The starting design was a nanobody modelled against the mitochondrial redox protein Fmp46 from leotiomyceta. Nothing here was measured at the bench: structures and binding effects alike were computed.

Target sequence: MFRAGKTLDVITLFHRPSVQASVRAQTVLRQAAAQASQSATEDQASDHSHQNATVTRTDPFDLEVTEAPPTPDQLRSIFEYVGSGRAGELVKGAASESDALRKVKEDGGLFIRPVTVDWNEGRAVIGDNDSEILKLLKMDKKSEAGP

Starting nanobody: QVQLVESGGGLVQAGGSLRLSCAASGRTDSINVMGWFRQAQGKEREFVATIVSSINYTYYTNSVKGRFTISRDDATNTVYLQMNSLKPEDTAIYYCAAAIFLRLRLVQRPDFYDYWGQGTQVTVSS

Predicted complex (target, then binder):
Amino acid sequence: MFRAGKTLDVITLFHRPSVQASVRAQTVLRQAAAQASQSATEDQASDHSHQNATVTRTDPFDLEVTEAPPTPDQLRSIFEYVGSGRAGELVKGAASESDALRKVKEDGGLFIRPVTVDWNEGRAVIGDNDSEILKLLKMDKKSEAGP
Amino acid sequence: QVQLVESGGGLVQAGGSLRLSCAASGRTDSINVMGWFRQAQGKEREFVATIVSSINYTYYTNSVKGRFTISRDDATNTVYLQMNSLKPEDTAIYYCAAAIFLRLRLVQRPDFYDYWGQGTQVTVSS
Repeated sequence: MFRAGKTLDVITLFHRPSVQASVRAQTVLRQAAAQASQSATEDQASDHSHQNATVTRTDPFDLEVTEAPPTPDQLRSIFEYVGSGRAGELVKGAASESDALRKVKEDGGLFIRPVTVDWNEGRAVIGDNDSEILKLLKMDKKSEAGP
Repeated sequence: QVQLVESGGGLVQAGGSLRLSCAASGRTDSINVMGWFRQAQGKEREFVATIVSSINYTYYTNSVKGRFTISRDDATNTVYLQMNSLKPEDTAIYYCAAAIFLRLRLVQRPDFYDYWGQGTQVTVSS
């Protein structure tokens, strides 16, 4: 509902609460979403003198957390985002992307969580690495507007 | 292979409404993104609206926000564009488009889309 007619970046966490790495990824993403919302609220009175160098994203994003496995279309996009040869990192026992698609359709539990996806930029992070998640969000510590 | 067929265009007075339909057939299970573009005489084809049902996403160009609504019926693979409060500047050929891959940053670009309809004329008279 709130996304209709808005231009927010859409970030999905494919989550499994029973997996501790997935809980850690969710925590990082929720904290990042809160930080981005606070920055967006302050844009009108912006003072560029010395912003927090740890967080560079100034635009809010829409975080969706789902326990559902990706749809076939979503999974094809995720394969494109992560690059060839990584089907086995995303789907337990998969030998190829087509094998992965078939396996998840039959048993969504075979999709390995967590996976964080930025549908706008076409990026995905497998696992709970804080640095990689923040880099996906453009919130890593290289906080400098380029030339 | 996917085929897109638009319908619902026509002549309408300013302030009126039209509903465009785009029926998709063929291998529609591979379609992730659907959208509408328009092309006025002497102008480049421009983005109007997009819908991605799998993530509950819609997006509109600024000039149509609040007046146009995109929706999709996944059971019939049909996308609709409800156009209200029509203005003469909305006069154009309206094209339905579909893409296999999801990349929201690119949905406003015509070259992102893999399949196109033939277009339907919308003419808004003053």

Residues are numbered sequentially along each chain, without an antibody numbering scheme. The nanobody's CDR3 lay between a target helix bearing S77, E80 and Y81 and a target loop running from W119 to E121. CDR2 rested on the target's T7, V10 and W119, while N32 in CDR1 met the target's D73. Each mutant was made from the best design so far, called the template, and compared with it.

## Mutant 1: L102F

The binder's L102, in CDR3, packed against the target's W119 and hydrogen-bonded through its backbone to S77 and Y81. Incorporating L102F was predicted to reduce affinity, and the swap was dropped. The mutant could not be placed reliably on the target. A phenyl ring may have been too bulky for the space between helix and loop.

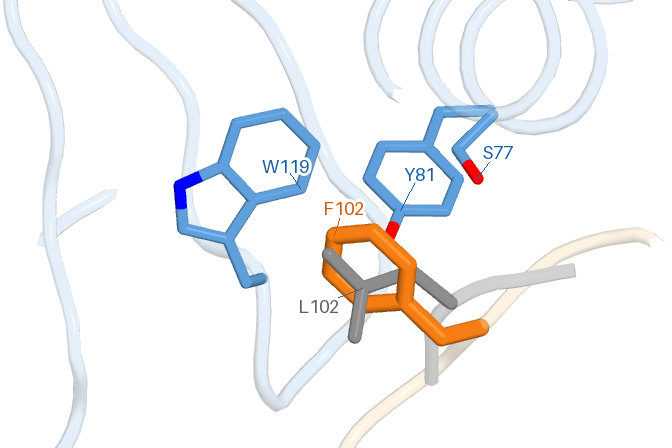
L102F beside the target's S77, Y81 and W119, with the old side chain gray, the new one orange and target residues blue. Each close-up shows one of several predicted models, with close polar atoms joined by dashes; only those that persist from model to model count as bonds in the text.

## Mutant 2: I31S

I31, in the binder's CDR1, only grazed the target's D73. The prediction was that I31S strengthened binding, and this mutant became the template. Serine made no lasting contact itself, but the binder's D29 gained a salt bridge to the target's R76, and its S54 settled against Q74. Meanwhile, N32 lost its hydrogen bond to the target's D73 backbone, and R103 its salt bridge to E80. The benefit was probably indirect, with a smaller, polar residue letting the loops reseat.

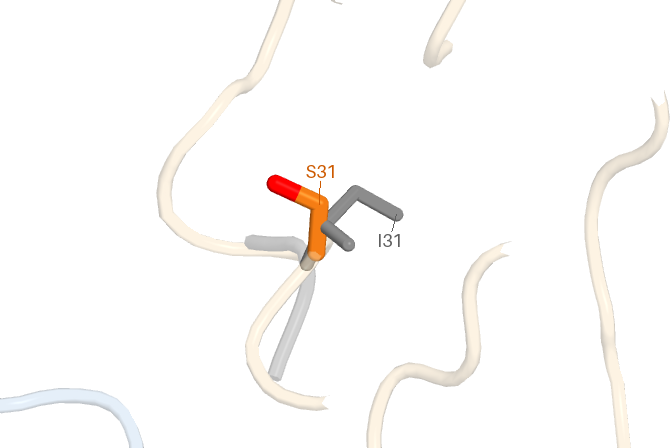
The I31S swap, with no target residue near enough to be drawn.

## Mutant 3: R105Y

The binder's R105, in CDR3, paired backbones with the target's N120 and formed a salt bridge with E121, but lay near the like-charged K138. In simulations of the complex, R105Y was predicted to bind about as favorably as the template, and it was not kept. Tyrosine preserved the backbone bond, packed against N120 and E121, and hydrogen-bonded to D9. These contacts, with relief from repulsion, may have offset the lost salt bridge.

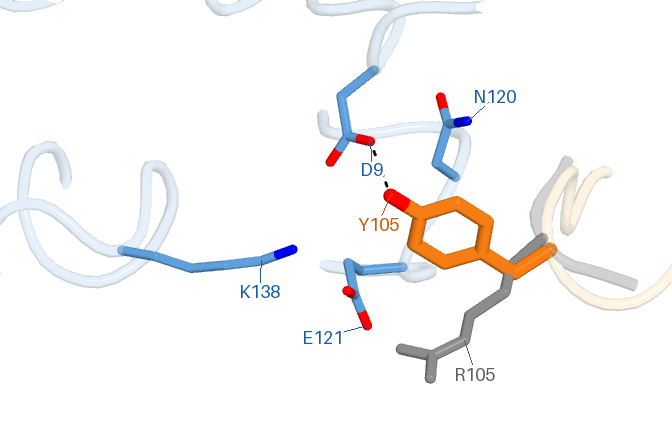
R105Y with the target's D9, N120, E121 and K138.

## Mutant 4: T58M

T58, in the binder's CDR2, brushed the target's F2 and R3. Predicted engagement of the target persisted essentially unchanged with T58M, so threonine stayed. Methionine only skimmed F2, suggesting that its extra length found little to bury itself against.

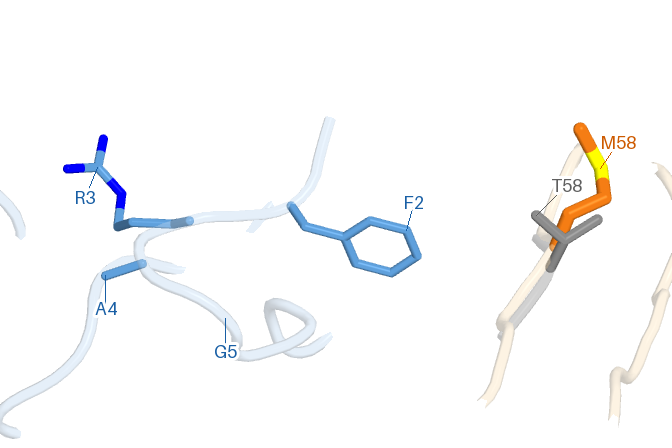
T58M near the target's F2, R3, A4 and G5.

## Mutant 5: S30A

The binder's S30, in CDR1, had no persistent contact with the target. With S30A, the modelled nanobody ended up binding about as well as before, and the template stood. Alanine made no lasting contact either, so the hydroxyl was apparently dispensable.

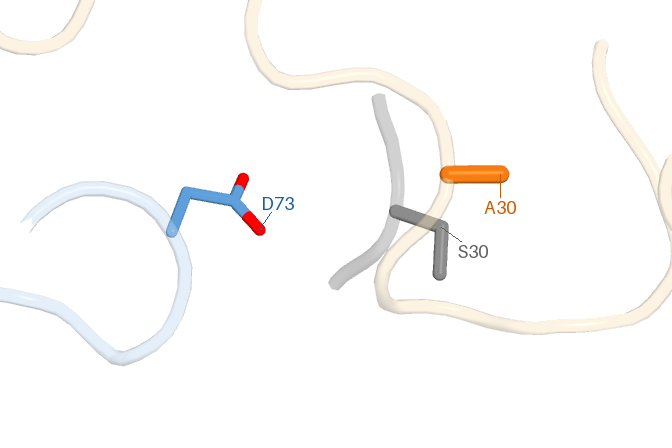
S30A and the target's D73.

## Mutant 6: S54Q

S54, in the binder's CDR2, lay against the target's Q74 and hydrogen-bonded to it through the backbone. Incorporating S54Q was not expected to alter affinity appreciably, and serine was retained. Glutamine reached the target's T71 instead of Q74, and the binder's D29 lost its salt bridge to R76. The longer polar side chain seemed merely to trade contacts.

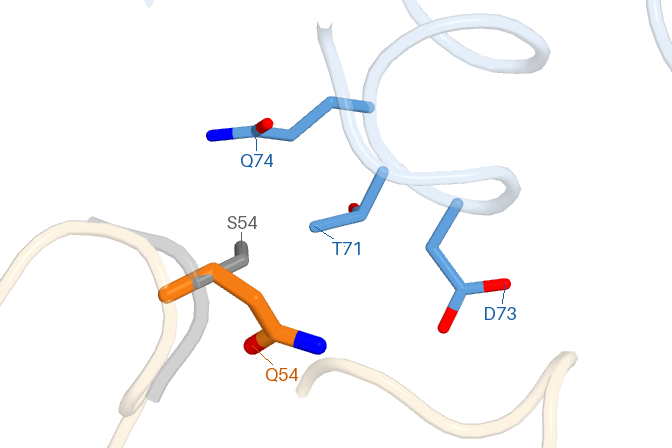
S54Q with the target's T71, D73 and Q74.

## Mutant 7: L104D

The binder's L104, in CDR3, nestled against the target's V10, W119 and N120 and paired backbones with W119. The calculations suggested that L104D greatly weakened binding, and it was discarded. No dependable binding arrangement emerged. Aspartate probably failed to cover the nonpolar surface of V10 and W119, and burying its charge there would mean giving up favorable contact with water.

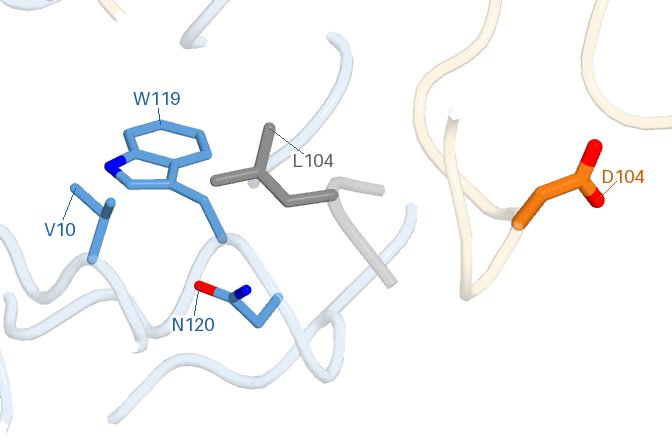
L104D overlaid on the template's pose, with the target's V10, W119 and N120.

## Mutant 8: L104E

The same leucine, seated against the target's V10, W119 and N120, was next swapped for glutamate. In simulations, L104E was predicted to bind less favorably than the template, which was retained. The mutant's position on the target was again uncertain. An extra methylene may have softened the penalty relative to aspartate, but a carboxylate still seemed ill suited to this patch.

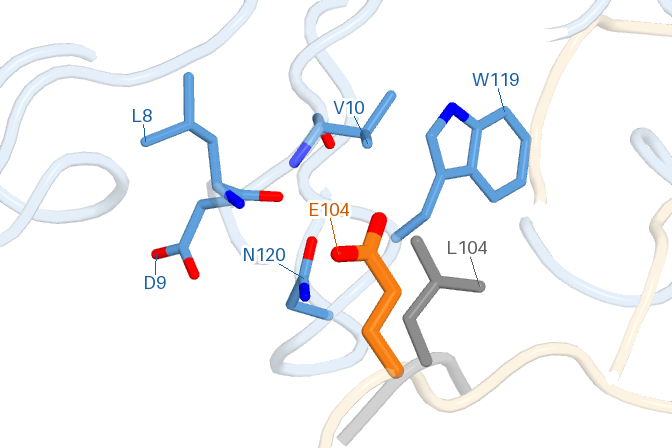
L104E overlaid on the template's pose, with the target's L8, D9, V10, W119 and N120.

## Mutant 9: R103D

In the template, R103 of the binder's CDR3 lay along the target's E121 and G122. Predicted engagement waned sharply with R103D, and arginine stayed. The model offered no trustworthy placement. Aspartate lacks arginine's long packing surface and would bring negative charge near the target's E121 and E80, either of which could explain the loss.

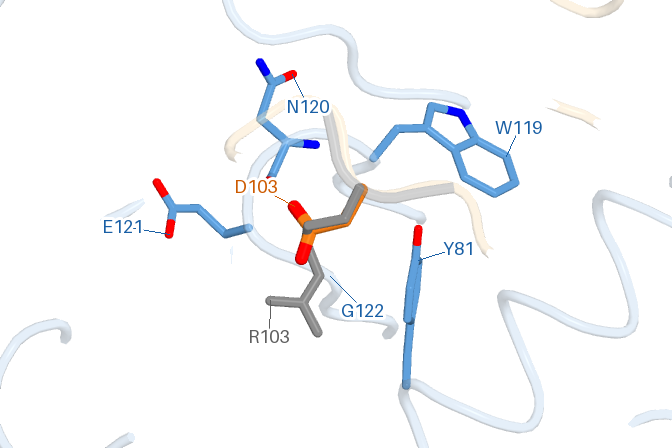
R103D overlaid on the template's pose, with the target's Y81, W119, N120, E121 and G122.

## Mutant 10: S54M

The binder's S54, still packed against the target's Q74 and bonded to it through the backbone, was swapped for methionine. With S54M, the nanobody ended up binding better in the model, and this became the template. Methionine kept the Q74 contacts and added packing against D73. The binder's N32 also gained a hydrogen bond to D73, and its Y59 reached the target's A4. A flexible, nonpolar chain apparently lay along this helix better than serine or the similarly sized glutamine.

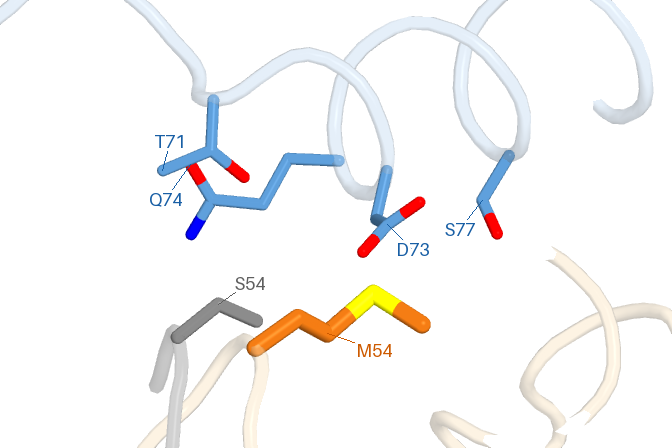
S54M with the target's T71, D73, Q74 and S77.

## Mutant 11: T58I

In the new template, the binder's T58 had no stable contact with the target. Incorporating T58I was predicted to leave affinity about the same, and it was not adopted. Isoleucine packed against the target's F2 and paired backbones with R3, while the binder's I51, I55 and N56 gained packing with F2, V10 and M1, respectively. However, Y59 lost its hold on the target's A4 and its hydrogen bond to G5. The target's N-terminal segment may simply have shifted between comparable arrangements.

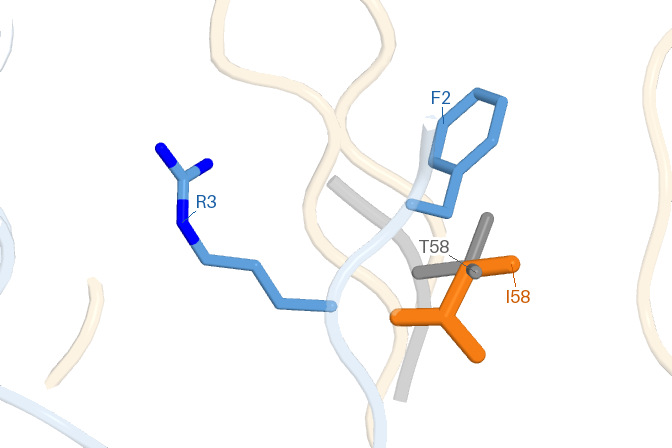
T58I with the target's F2 and R3.

## Mutant 12: L102I

The binder's L102 now packed against the target's W119, with a backbone hydrogen bond to Y81. The expectation was that L102I left binding much as it was, so leucine remained. Isoleucine kept those contacts and added a backbone bond to S77. Elsewhere, the binder's D29 gained a backbone bond to R76 and M54 reached T71, but the N32 bond to D73 and Y59 packing against A4 disappeared. An aliphatic residue of equal size seemed to fit equally well.

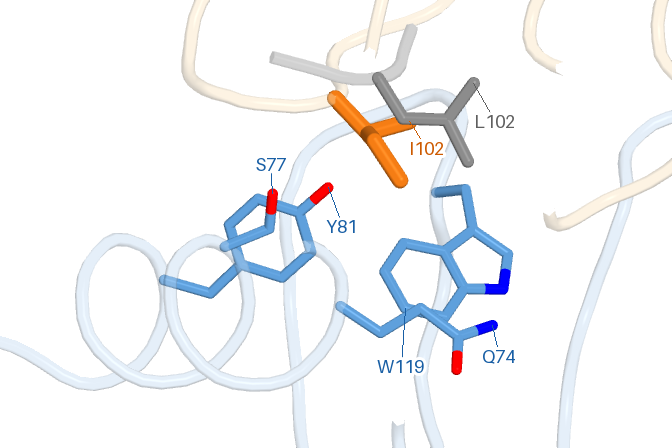
L102I with the target's Q74, S77, Y81 and W119.

## Mutant 13: Y59K

Y59, in the binder's CDR2, covered the target's A4, G5 and T7 and hydrogen-bonded to the G5 backbone. In the modelled complex, Y59K was predicted to bind less favorably than the template, and it was set aside. Lysine scarcely reached T7, and the nanobody shifted, with N32 gaining a backbone bond to D73. A positive charge may have been unwelcome near the target's R3 and K6.

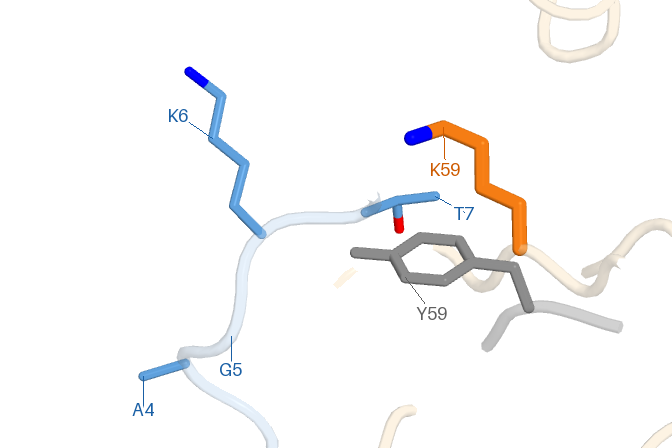
Y59K with the target's A4, G5, K6 and T7.

## Mutant 14: Y59M

The same tyrosine, lying over the target's A4, G5 and T7, was swapped for methionine. Computed engagement persisted about unchanged with Y59M, and the template was kept. Methionine touched G5 and T7 only lightly. The ring and its hydrogen bond therefore appeared dispensable, which points to charge as the likelier problem with lysine.

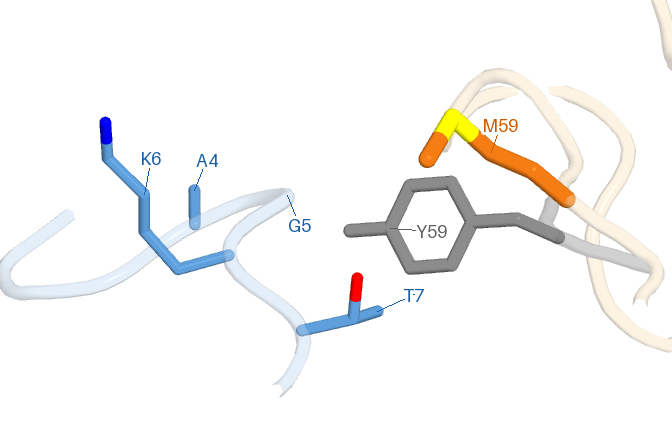
Y59M with the target's A4, G5, K6 and T7.

## Mutant 15: L104S

The binder's L104 still rested against the target's V10, W119 and N120, backbone-bonded to W119. As for L104S, the nanobody was predicted to end up binding worse, and leucine stayed. Serine preserved the backbone bond and hydrogen-bonded to N120, but lost the packing. The binder's I55 gained contact with V10 and its Y57 bonded to D62, while Y59 lost its bond to G5. Since even a neutral polar residue fell short, leucine's nonpolar bulk probably mattered in itself.

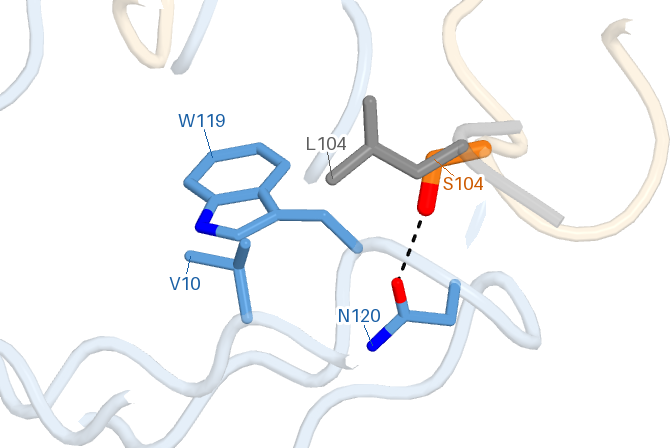
L104S with the target's V10, W119 and N120.

## Mutant 16: L102P

The binder's L102, against the target's W119 and backbone-bonded to Y81, was swapped for proline. Incorporating L102P was predicted to boost affinity greatly, making this the template. Proline kept both contacts. The binder's F101 gained packing against S77, and L104 added a backbone bond with N120, although the N32 bond to D73 and Y59 packing against A4 were lost. Proline restricts backbone rotation and may have held CDR3 in its bound shape, a compact rigidity that leucine, isoleucine and phenylalanine lack.

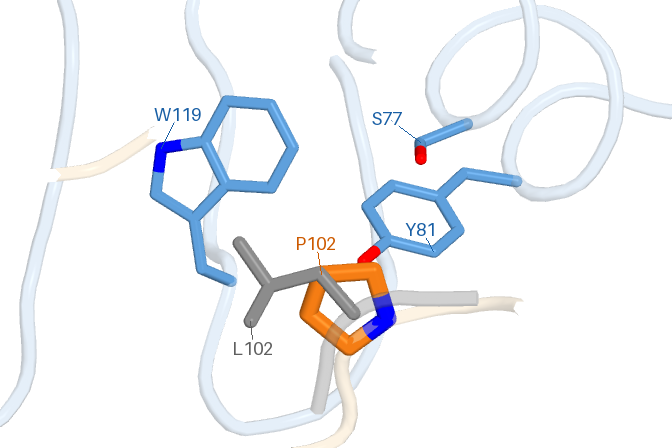
L102P with the target's S77, Y81 and W119.

## Mutant 17: T58I

The binder's T58, again without a persistent target contact, was swapped for isoleucine in the proline-bearing template. The prediction was that T58I left binding essentially unchanged, and threonine was retained. This time isoleucine found no lasting partner, suggesting that its earlier contacts with the target's N-terminus were incidental.

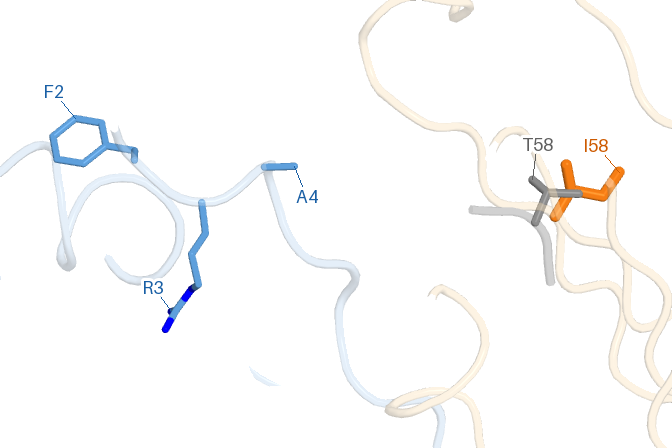
T58I near the target's F2, R3 and A4.

## What the target favored

The best design was mutant 16, carrying I31S, S54M and L102P. It was predicted to bind far better than the starting nanobody, with a confidently modelled interface.

Final nanobody: QVQLVESGGGLVQAGGSLRLSCAASGRTDSSNVMGWFRQAQGKEREFVATIVSMINYTYYTNSVKGRFTISRDDATNTVYLQMNSLKPEDTAIYYCAAAIFPRLRLVQRPDFYDYWGQGTQVTVSS

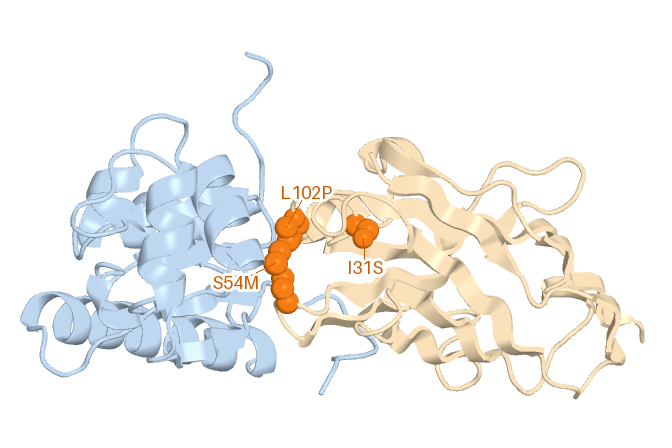
The final complex, with the target pale blue, the binder pale orange and side chains that differ from the start as orange spheres.

The predictions favored an interface centered on CDR3. The binder's F101 lay on the target helix at R76, S77 and E80, and compact, rigid P102 sat against W119 while bonding to Y81. R103 packed against Y81 and G122, and nonpolar L104 covered V10, W119 and N120, pairing backbones with the target loop. R105 continued that pairing and formed salt bridges with D9 and E121, although tyrosine had served about as well.

Around this core, the predictions favored serine over isoleucine at binder position 31, flexible nonpolar methionine at 54 against the target's D73 and Q74, and an uncharged tyrosine or methionine at 59. The binder's N32, I55 and Y57 also made contact but were never varied, while the swaps at 30 and 58 made little difference. The choices to avoid, by these predictions, were phenylalanine at 102, aspartate at 103, acidic or small polar residues at 104, and lysine at 59.